The target is a TNase-like domain-containing protein from Cyanobacteriota, a relative of the well-known staphylococcal nuclease. The sequence used here may be one domain of it.

Target sequence: MGRWLWVGLMVVVLGWGGPAMAAPPLLQFFDGDNFALLQNGIKTKVTLACVGTPTLEAPGGRQARRALREALWGKPLSLRVLAKDAYGRLVAEVFAEENINRALVTQGIAHVDEPFRRECAAYFPP

The binder is a nanobody, a single antibody domain that reaches its target mainly through three loops, CDR1 to CDR3. Its residues are numbered straight along the chain shown.

Starting nanobody: DVQLVESGGGLVQPGGSLRLSCAASESTFSGYSMAWYRQGPGEQRELVAVIRKGGDTFYADSVKGRFTISRDNAKNMVYLLMSNLRPEDTAVYYCNRAGGDPWGQGTQVTVSS

Backbone model:
């Protein structure tokens, strides 16, 4: 029971310590900081915690969506959920071999989102 | 450069309403969470409301249920609809993005009988 909680919200692609996998989740990308997991007919929307990217129509928006897709595609994912909004969307840190939220900031694709500064202190440089 | 202008403040009676507006440059606005802050006399500036680019909102407990933040991404505008105003809402209200760039002059809201 405790073994499948060490990664927070699990991704079913690899099935570490879990039951046999049904189908892996599909990923749908909306922009550079918003995507969805589709699994077993259930759509779970995720927004990257602590960061933001340009709107899709603004300069750099399509580049940011492409960067997010490339960062997550084909990799085992795990989520550390910080909050859930009023519509059930997860506000989360996303891990795909590394912390993707932070990686996008390092690449200049995303910026740090200051209104969540207390929860996001680890995203600011030392 | 950060460029933003707050407007819509004024003198209002307790129980009244005001709508604040914030016009921002695209470089200030696009992709950022936008927020309203306020600073009362002799007080520190405090966060009032936040809206993420996708429309998710957060409110300080003191204003929840009375204030509504909204944004128009096509016009780079942020709004704060304040309802059921009280004397403790008296402050200079500031709009800004996350990251704490230079502050504008703000817009004064005074709630007085």
């Amino acid at each position: 029971m405790g073994r499948w909680l060490w990664v927070g919200l699990m991704v079913v692609v690899l099935g570490w310590g879990g039951p046999a996998m049904a189908a892996p989740p599909l990923l749908q990308f909306f922009d550079g900081d918003n995507f969805a997991l589709l699994q077993n007919g259930i759509k779970t929307k995720v927004t990257l915690a602590c960061v933001g990217t340009p709107t899709l129509e603004a300069p750099g928006g399509r580049q940011a969506r492409r960067a997010l897709r490339e960062a997550l595609w084909g990799k085992p994912l795990s989520l550390r959920v910080l909050a859930k909004d009023a519509y059930g969307r997860l506000v989360a840190e996303v891990f795909a071999e590394e912390n993707i939220n932070r990686a996008l900031v390092t690449q200049g694709i995303a910026h740090v989102d200051e209104p969540f500064r207390r929860e996001c202190a680890a995203y600011f440089p030392p | 450069d950060v460029q933003l202008v707050e407007s819509g403040g004024g003198l209002v009676q307790p129980g009244g309403s005001l709508r604040l507006s914030c016009a921002a440059s695209e470089s200030t606005f696009s992709g950022y969470s936008m927020a309203w802050y306020r600073q009362g006399p002799g007080e520190q500036r405090e966060l009032v409301a936040v809206i993420r680019k996708g429309g998710d909102t957060f409110y300080a407990d003191s204003v929840k249920g009375r204030f509504t933040i909204s944004r128009d991404n096509a016009k780079n505008m942020v709004y704060l609809l304040m309802s059921n105003l009280r004397p403790e809402d008296t402050a200079v209200y500031y709009c800004n993005r996350a990251g704490g760039d230079p502050w504008g002059q703000g817009t004064q809201v005074t709630v007085s009988s």

The starting nanobody sits on a mixed surface. On one side, target residues D31 and D33 form an acidic patch beside the T53–T55 loop. On another, the loop from H111 to F116 offers acids, a proline and an aromatic ring. A strand carrying D85 and R89 lies at a further edge. CDR2 does much of the work: binder K53 pairs with D31 and D33, R52 pairs with D113, and D56 pairs with R89. Every structure and every binding outcome below comes from computation; none has been tested in the laboratory.

Each candidate carries its substitutions on the best design so far, which is the baseline.

## Candidate 1: G31V + K53H

In the baseline, CDR1 residue G31 makes a backbone hydrogen bond to H111. K53, in CDR2, forms salt bridges with D31 and D33, hydrogen-bonds to T53 and to the backbone of T53 and P54, and lies against T55.

Carrying G31V + K53H, the binder is predicted to form a weaker interaction with the target than the baseline does, so the baseline stays. The model gives no reliable placement for either new side chain. A likely factor is that histidine, shorter and mostly neutral, answers two acids less well than lysine.

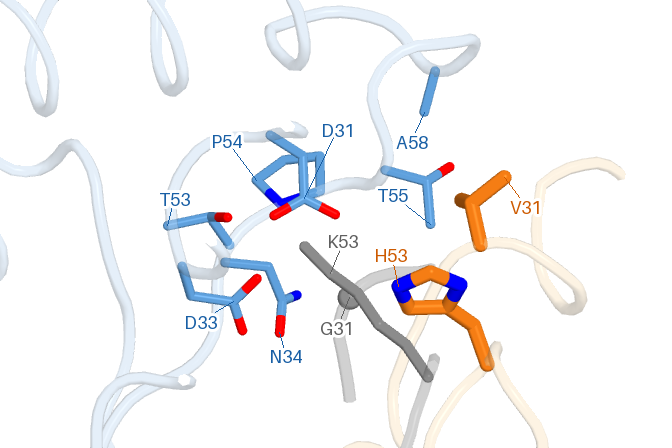
Close-up of K53H and G31V with target residues D31, D33, N34, T53, P54, T55 and A58; the old side chains are gray, the new ones orange and the target's residues blue. Only one of the repeated predictions is pictured each time, with dashes for its possible hydrogen bonds; the text follows the consensus of the predictions, so the two can differ.

## Candidate 2: D56M + G99K

D56, in CDR2, forms a salt bridge with R89 but also sits near D85, which has the same charge. G99, in CDR3, only grazes E114.

As for D56M + G99K, the binder is predicted to end up binding better, and this candidate becomes the baseline. M56 now nestles against W4, D85 and V91, while K99 still only grazes E114. The pose shifts: A35 gains contact with P115, and G31 loses its bond to H111. Relief from the clash of charges with D85, plus new nonpolar contact, may well help, though the two substitutions are not separated.

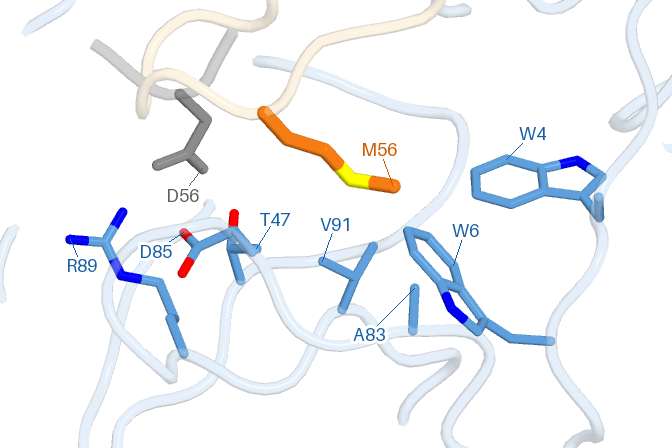
Close-up of D56M with target residues W4, W6, T47, A83, D85, R89 and V91.

## Candidate 3: R52K + K53R

These neighbors in CDR2 swap one basic residue for another. R52 hydrogen-bonds to the backbone of L48, pairs with D113 and rests on F116; K53 pairs with D31 and D33 and touches T55.

The thing to know about R52K + K53R is that it is predicted to weaken the interaction with the target severely. The baseline is kept. Neither new side chain is placed reliably, so there are no contacts to compare. Since both positions keep their positive charge, charge alone probably isn't what matters here.

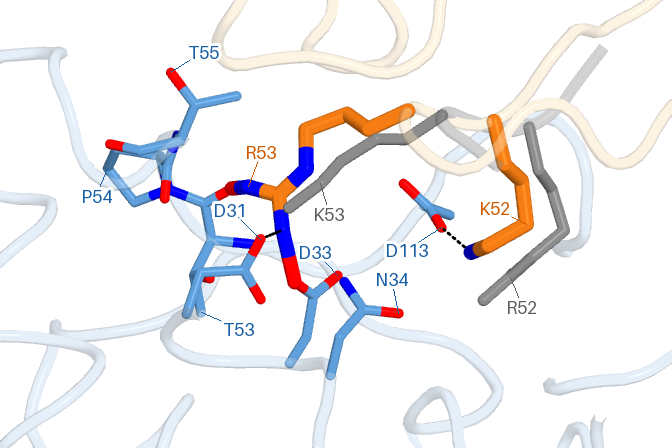
Close-up of R52K and K53R with target residues D31, D33, N34, T53, P54, T55 and D113.

## Candidate 4: F58L + G100E

F58, at the end of CDR2, lies against F116. G100, in CDR3, comes only marginally close to E114.

Carrying F58L + G100E, the binder is predicted to form an interaction about as strong as the baseline's, and the baseline is retained. L58 keeps F116 and adds E119, while E100 finds no lasting contact. G31 regains its backbone bond to H111, but K53 loses T55. Leucine is still nonpolar, which probably explains why F116 remains covered.

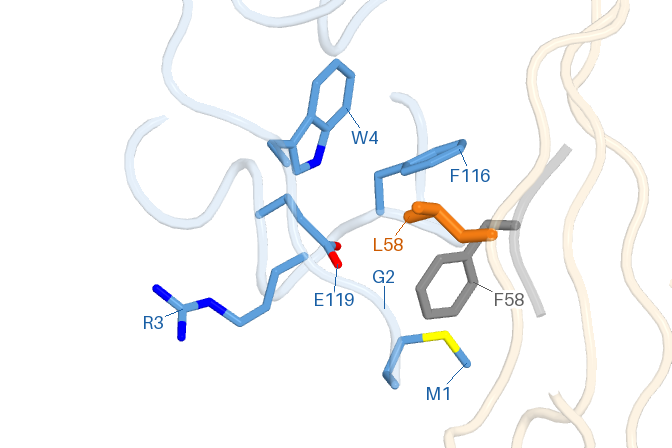
Close-up of F58L with target residues M1, G2, R3, W4, F116 and E119.

## Candidate 5: R52G + F58Q

Both residues touch F116 in the baseline, and R52 also pairs with D113 and bonds to the backbone of L48.

As for R52G + F58Q, the binder is predicted to end up binding far worse, leaving the baseline in place. The model cannot settle either residue with confidence. Glycine has neither charge nor bulk, and glutamine is polar where a ring had been, so the likely cost is lost cover over F116 and no partner for D113.

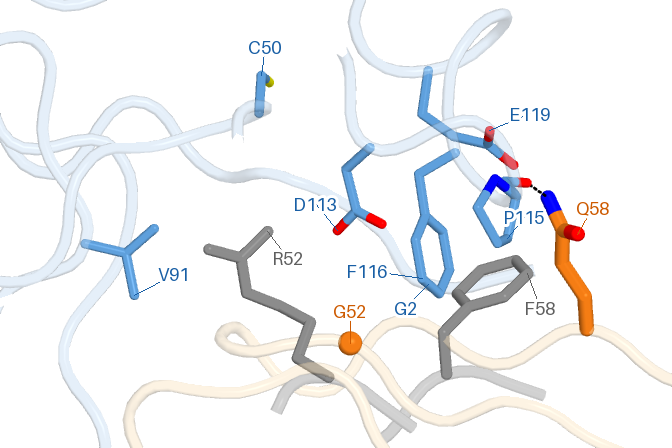
Close-up of R52G and F58Q with target residues G2, C50, V91, D113, P115, F116 and E119.

## Candidate 6: K53R + K99G

K53 holds D31 and D33 and touches T55; K99 hovers at the edge of E114.

The thing to know about K53R + K99G is that it is predicted to weaken the interaction with the target. The baseline carries on. R53 reproduces all of K53's contacts, and G99 merely grazes P115. The pose moves, however: R52 loses its salt bridge with D113, and S33 and A35 come away from P115, while G31 and S33 gain backbone bonds to H111 and D113. The lost contacts around D113 and P115 plausibly outweigh the gains.

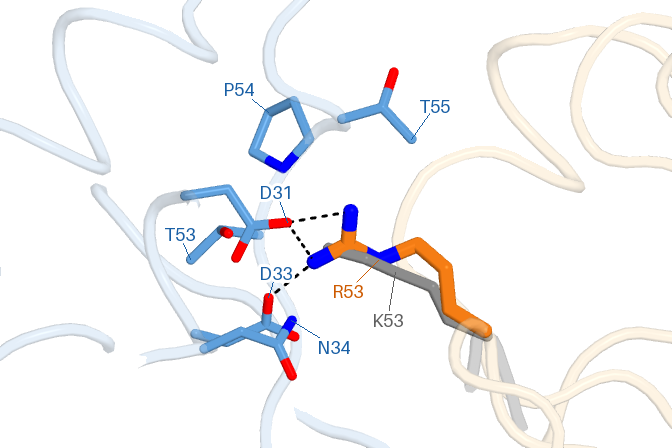
Close-up of K53R with target residues D31, D33, N34, T53, P54 and T55.

## Candidate 7: G54A + A98G

G54, in CDR2, lies at the fringe of R89. A98, in CDR3, leans on D113 and E114 and shares a backbone-to-backbone hydrogen bond with E114.

Carrying G54A + A98G, the binder is predicted to form a stronger interaction with the target than the baseline does, and it becomes the new baseline. The contacts don't explain this. A54 reaches R89 no better than glycine did, and G98 keeps only a slight touch on E114. Elsewhere, G31 regains its backbone bond to H111 and K53 leaves T55.

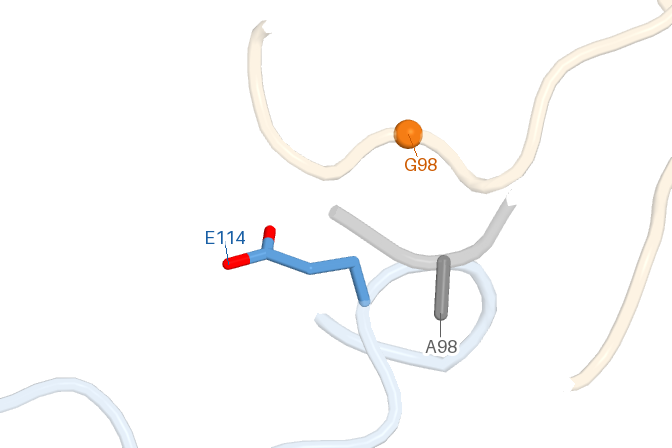
Close-up of A98G near target residue E114, with the old binder laid onto the new pose.

## Candidate 8: A54N + F58Y

A54 sits at the fringe of R89, and F58 covers F116.

As for A54N + F58Y, the binder is predicted to end up binding better, so the baseline moves here. N54 hydrogen-bonds to T47 and, through its backbone, to R89. Y58 keeps F116 and adds R3. R52 gains V91 but gives up its bonds to the backbone of L48 and V51, and S33 leaves P115. A polar side chain at 54 and a retained ring at 58 both seem to suit their surroundings, but their shares can't be told apart.

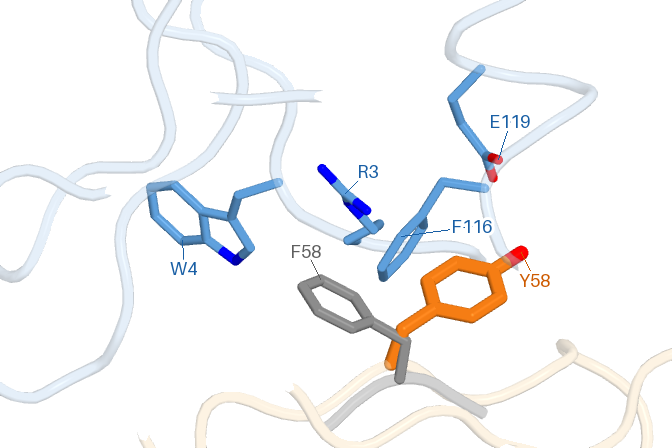
Close-up of F58Y with target residues R3, W4, F116 and E119.

## Candidate 9: Y32F + G55L

Y32, in CDR1, rests against H111. G55, in CDR2, has only a slight touch on R89.

The thing to know about Y32F + G55L is that it is predicted to leave the interaction with the target about as it was; the baseline doesn't change. F32 still covers H111, and L55 gains nothing over glycine. The tyrosine hydroxyl therefore looks dispensable, with the aromatic ring making the contact.

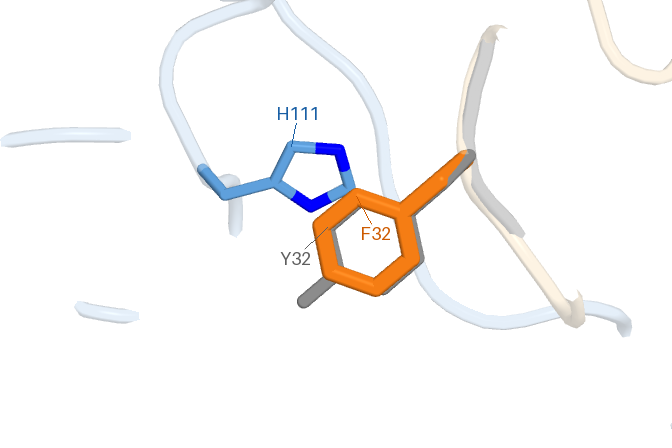
Close-up of Y32F with target residue H111.

## Candidate 10: Y32K + S33P

Y32 covers H111, and its neighbor S33 hydrogen-bonds to D113.

Carrying Y32K + S33P, the binder is predicted to form a far weaker interaction with the target than the baseline does, and the baseline holds. K32 still reaches H111, but P33 only lies against D113 and P115. S30 loses its hydrogen bond to T55, despite new bonds from K53 to the backbone of P54 and from Y58 to E119. Proline has no hydroxyl to offer D113, which is a probable part of the loss.

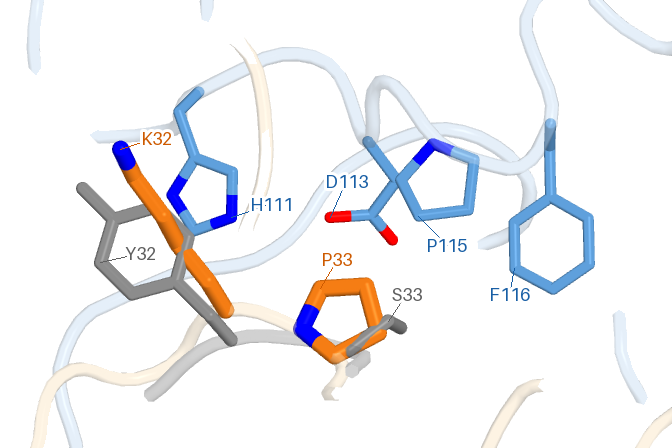
Close-up of S33P and Y32K with target residues H111, D113, P115 and F116.

## Candidate 11: Y32H + R52K

Y32 rests on H111. In this baseline, R52 lies against V91 and F116.

As for Y32H + R52K, the binder is predicted to end up binding worse, and the baseline stays put. H32 keeps H111 and adds a hydrogen bond to it. K52 forms a salt bridge with D113 but drops V91 and F116, while S33 picks up P115. The loss of contact with those two nonpolar residues may cost more than the salt bridge returns.

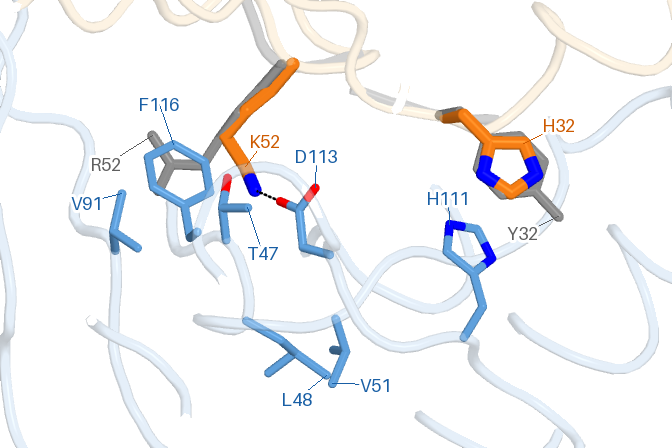
Close-up of R52K and Y32H with target residues T47, L48, V51, V91, H111, D113 and F116.

## Candidate 12: G31D + G98Y

G31 skims G52, T53, P54, T55 and H111. G98 skims E114.

The thing to know about G31D + G98Y is that it is predicted to weaken the interaction with the target greatly. The baseline survives. Neither new side chain gets a trustworthy position. Both substitutions add bulk where glycine has no side chain, so crowding is a reasonable guess.

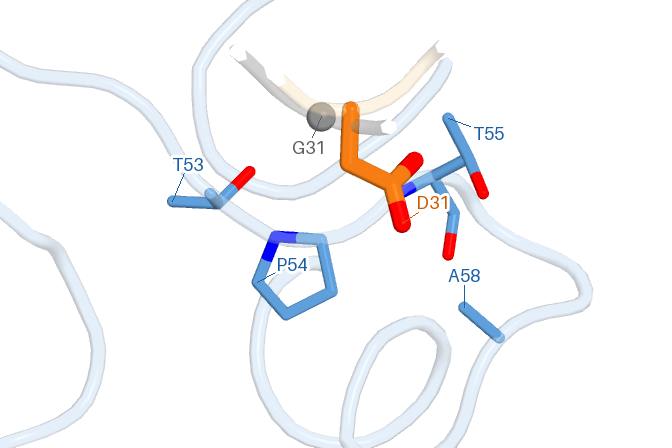
Close-up of G31D with target residues T53, P54, T55 and A58, the variant laid onto the earlier design's pose.

## Candidate 13: S30Y + K53Y

S30, in CDR1, hydrogen-bonds to T55. K53 pairs with D31 and D33 and bonds to the backbone of T53.

Carrying S30Y + K53Y, the binder is predicted to form a much weaker interaction with the target than the baseline does, so the baseline remains. No dependable placement emerges for either tyrosine. Tyrosine is normally uncharged and cannot replace lysine's salt bridges to the two acids, a likely contributor.

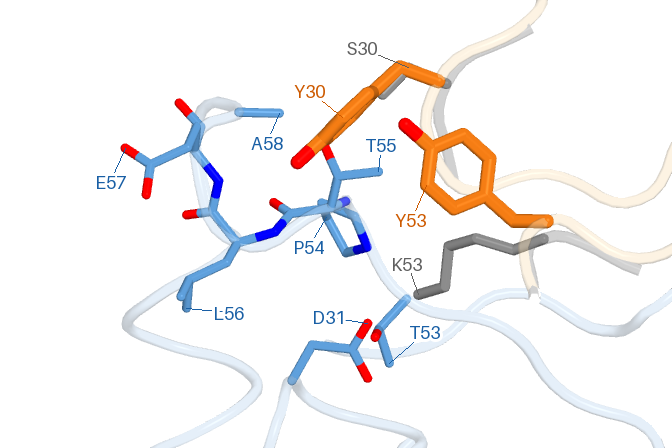
Close-up of K53Y and S30Y with target residues D31, T53, P54, T55, L56, E57 and A58, the variant laid onto the earlier design's pose.

## Candidate 14: K53R + K99G

This pair returns on a newer baseline, where K53 pairs with D31 and D33 and bonds to the backbone of T53, and K99 skims E114.

As for K53R + K99G, the binder is predicted to end up binding much worse, and the baseline is unchanged. R53 keeps both salt bridges and gains T55 but loses the bond to T53. G99 still skims E114. R52 trades V91 for a salt bridge with D113. These modest changes don't account for so large a drop.

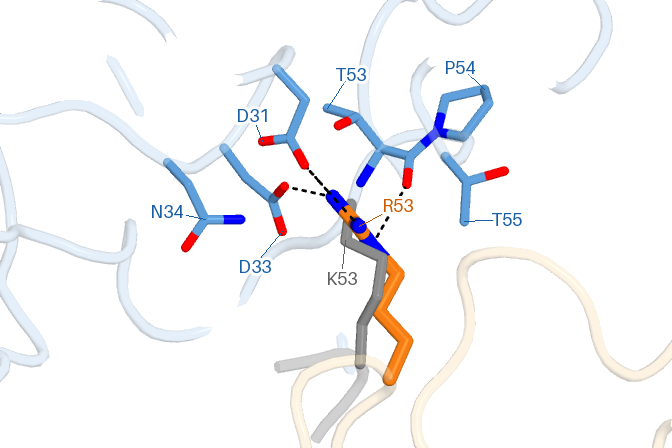
Close-up of K53R with target residues D31, D33, N34, T53, P54 and T55.

## Candidate 15: S33Y + M56N

S33 hydrogen-bonds to D113, and M56 is nestled among D85, R89 and V91.

The thing to know about S33Y + M56N is that it is predicted to weaken the interaction with the target drastically, leaving the baseline as it was. The model is unsure where either residue goes. Tyrosine is far larger than serine, and asparagine is shorter and more polar than methionine, so poor fit at one or both positions is plausible.

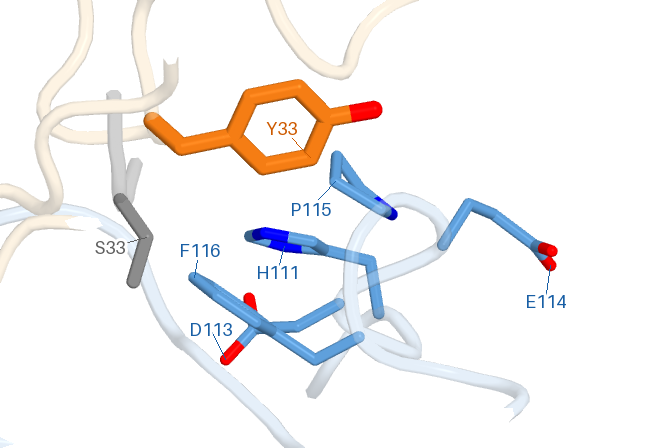
Close-up of S33Y with target residues H111, D113, E114, P115 and F116.

## Candidate 16: K53R + G98V

K53 again holds D31, D33 and the backbone of T53, while G98 lies at the margin of E114.

Carrying K53R + G98V, the binder is predicted to form a far weaker interaction with the target than the baseline does, and the baseline persists. Neither residue is confidently placed. Valine's added bulk in CDR3 may be hard to accommodate, but R53 could equally contribute.

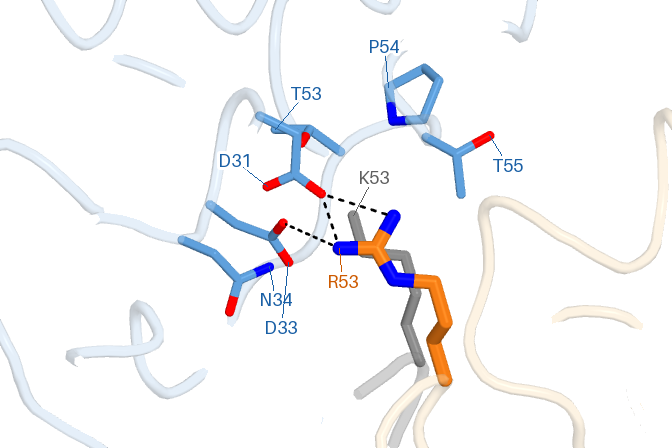
Close-up of K53R with target residues D31, D33, N34, T53, P54 and T55.

## Candidate 17: R52L + N54H

R52 lies against V91 and F116. N54 hydrogen-bonds to T47 and, through its backbone, to R89.

As for R52L + N54H, the binder is predicted to end up binding far worse, so the baseline stands. L52 keeps F116 and touches E114 but loses V91. H54 sits against N34 and T47 without N54's hydrogen bonds, and M56 loses R89, although S33 gains a backbone bond to D113. The missing hydrogen bonds at 54 are one probable cost.

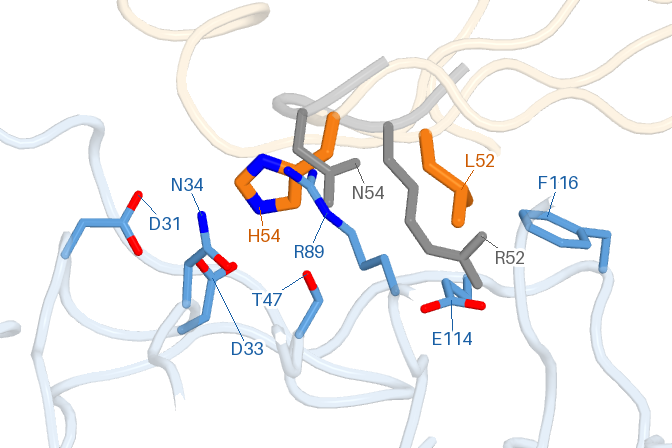
Close-up of R52L and N54H with target residues D31, D33, N34, T47, R89, E114 and F116.

## The best design

The best design overall is candidate 8, which combines D56M, G99K, G54N, A98G and F58Y. It is predicted to bind far better than the starting nanobody, and its modelled interface is confident.

Final nanobody: DVQLVESGGGLVQPGGSLRLSCAASESTFSGYSMAWYRQGPGEQRELVAVIRKNGMTYYADSVKGRFTISRDNAKNMVYLLMSNLRPEDTAVYYCNRGKGDPWGQGTQVTVSS

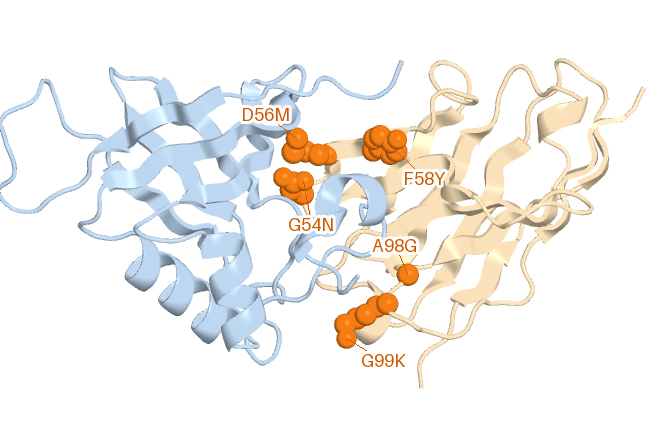
The whole final complex, target pale blue and binder pale orange, with the side chains that differ from the start shown as orange spheres.

## What this target wants from a binder

The predictions favor a basic residue at binder position 53, facing D31 and D33, and lysine in particular. Histidine, tyrosine and arginine all appear in losing candidates, even where arginine keeps the salt bridges, though always beside another substitution. Position 52 favors arginine, which can both cover F116 and V91 and approach D113; lysine, glycine and leucine all accompany losses.

Toward the H111–F116 loop, position 58 wants a nonpolar or aromatic side chain over F116. Tyrosine is in the best design, leucine holds level, and glutamine appears in a poor candidate. Position 32 tolerates either tyrosine or phenylalanine against H111. Position 33 is best left as a small serine bonded to D113.

At the strand edge, methionine at 56 and asparagine at 54 are both in the best design, suiting the D85–V91 surface and T47 respectively. Avoid an acid near D85, and be wary of bulk at 31 and 98, where the best design keeps glycine. Because every candidate changes two positions at once, each of these preferences is a lead to test singly, not a settled rule.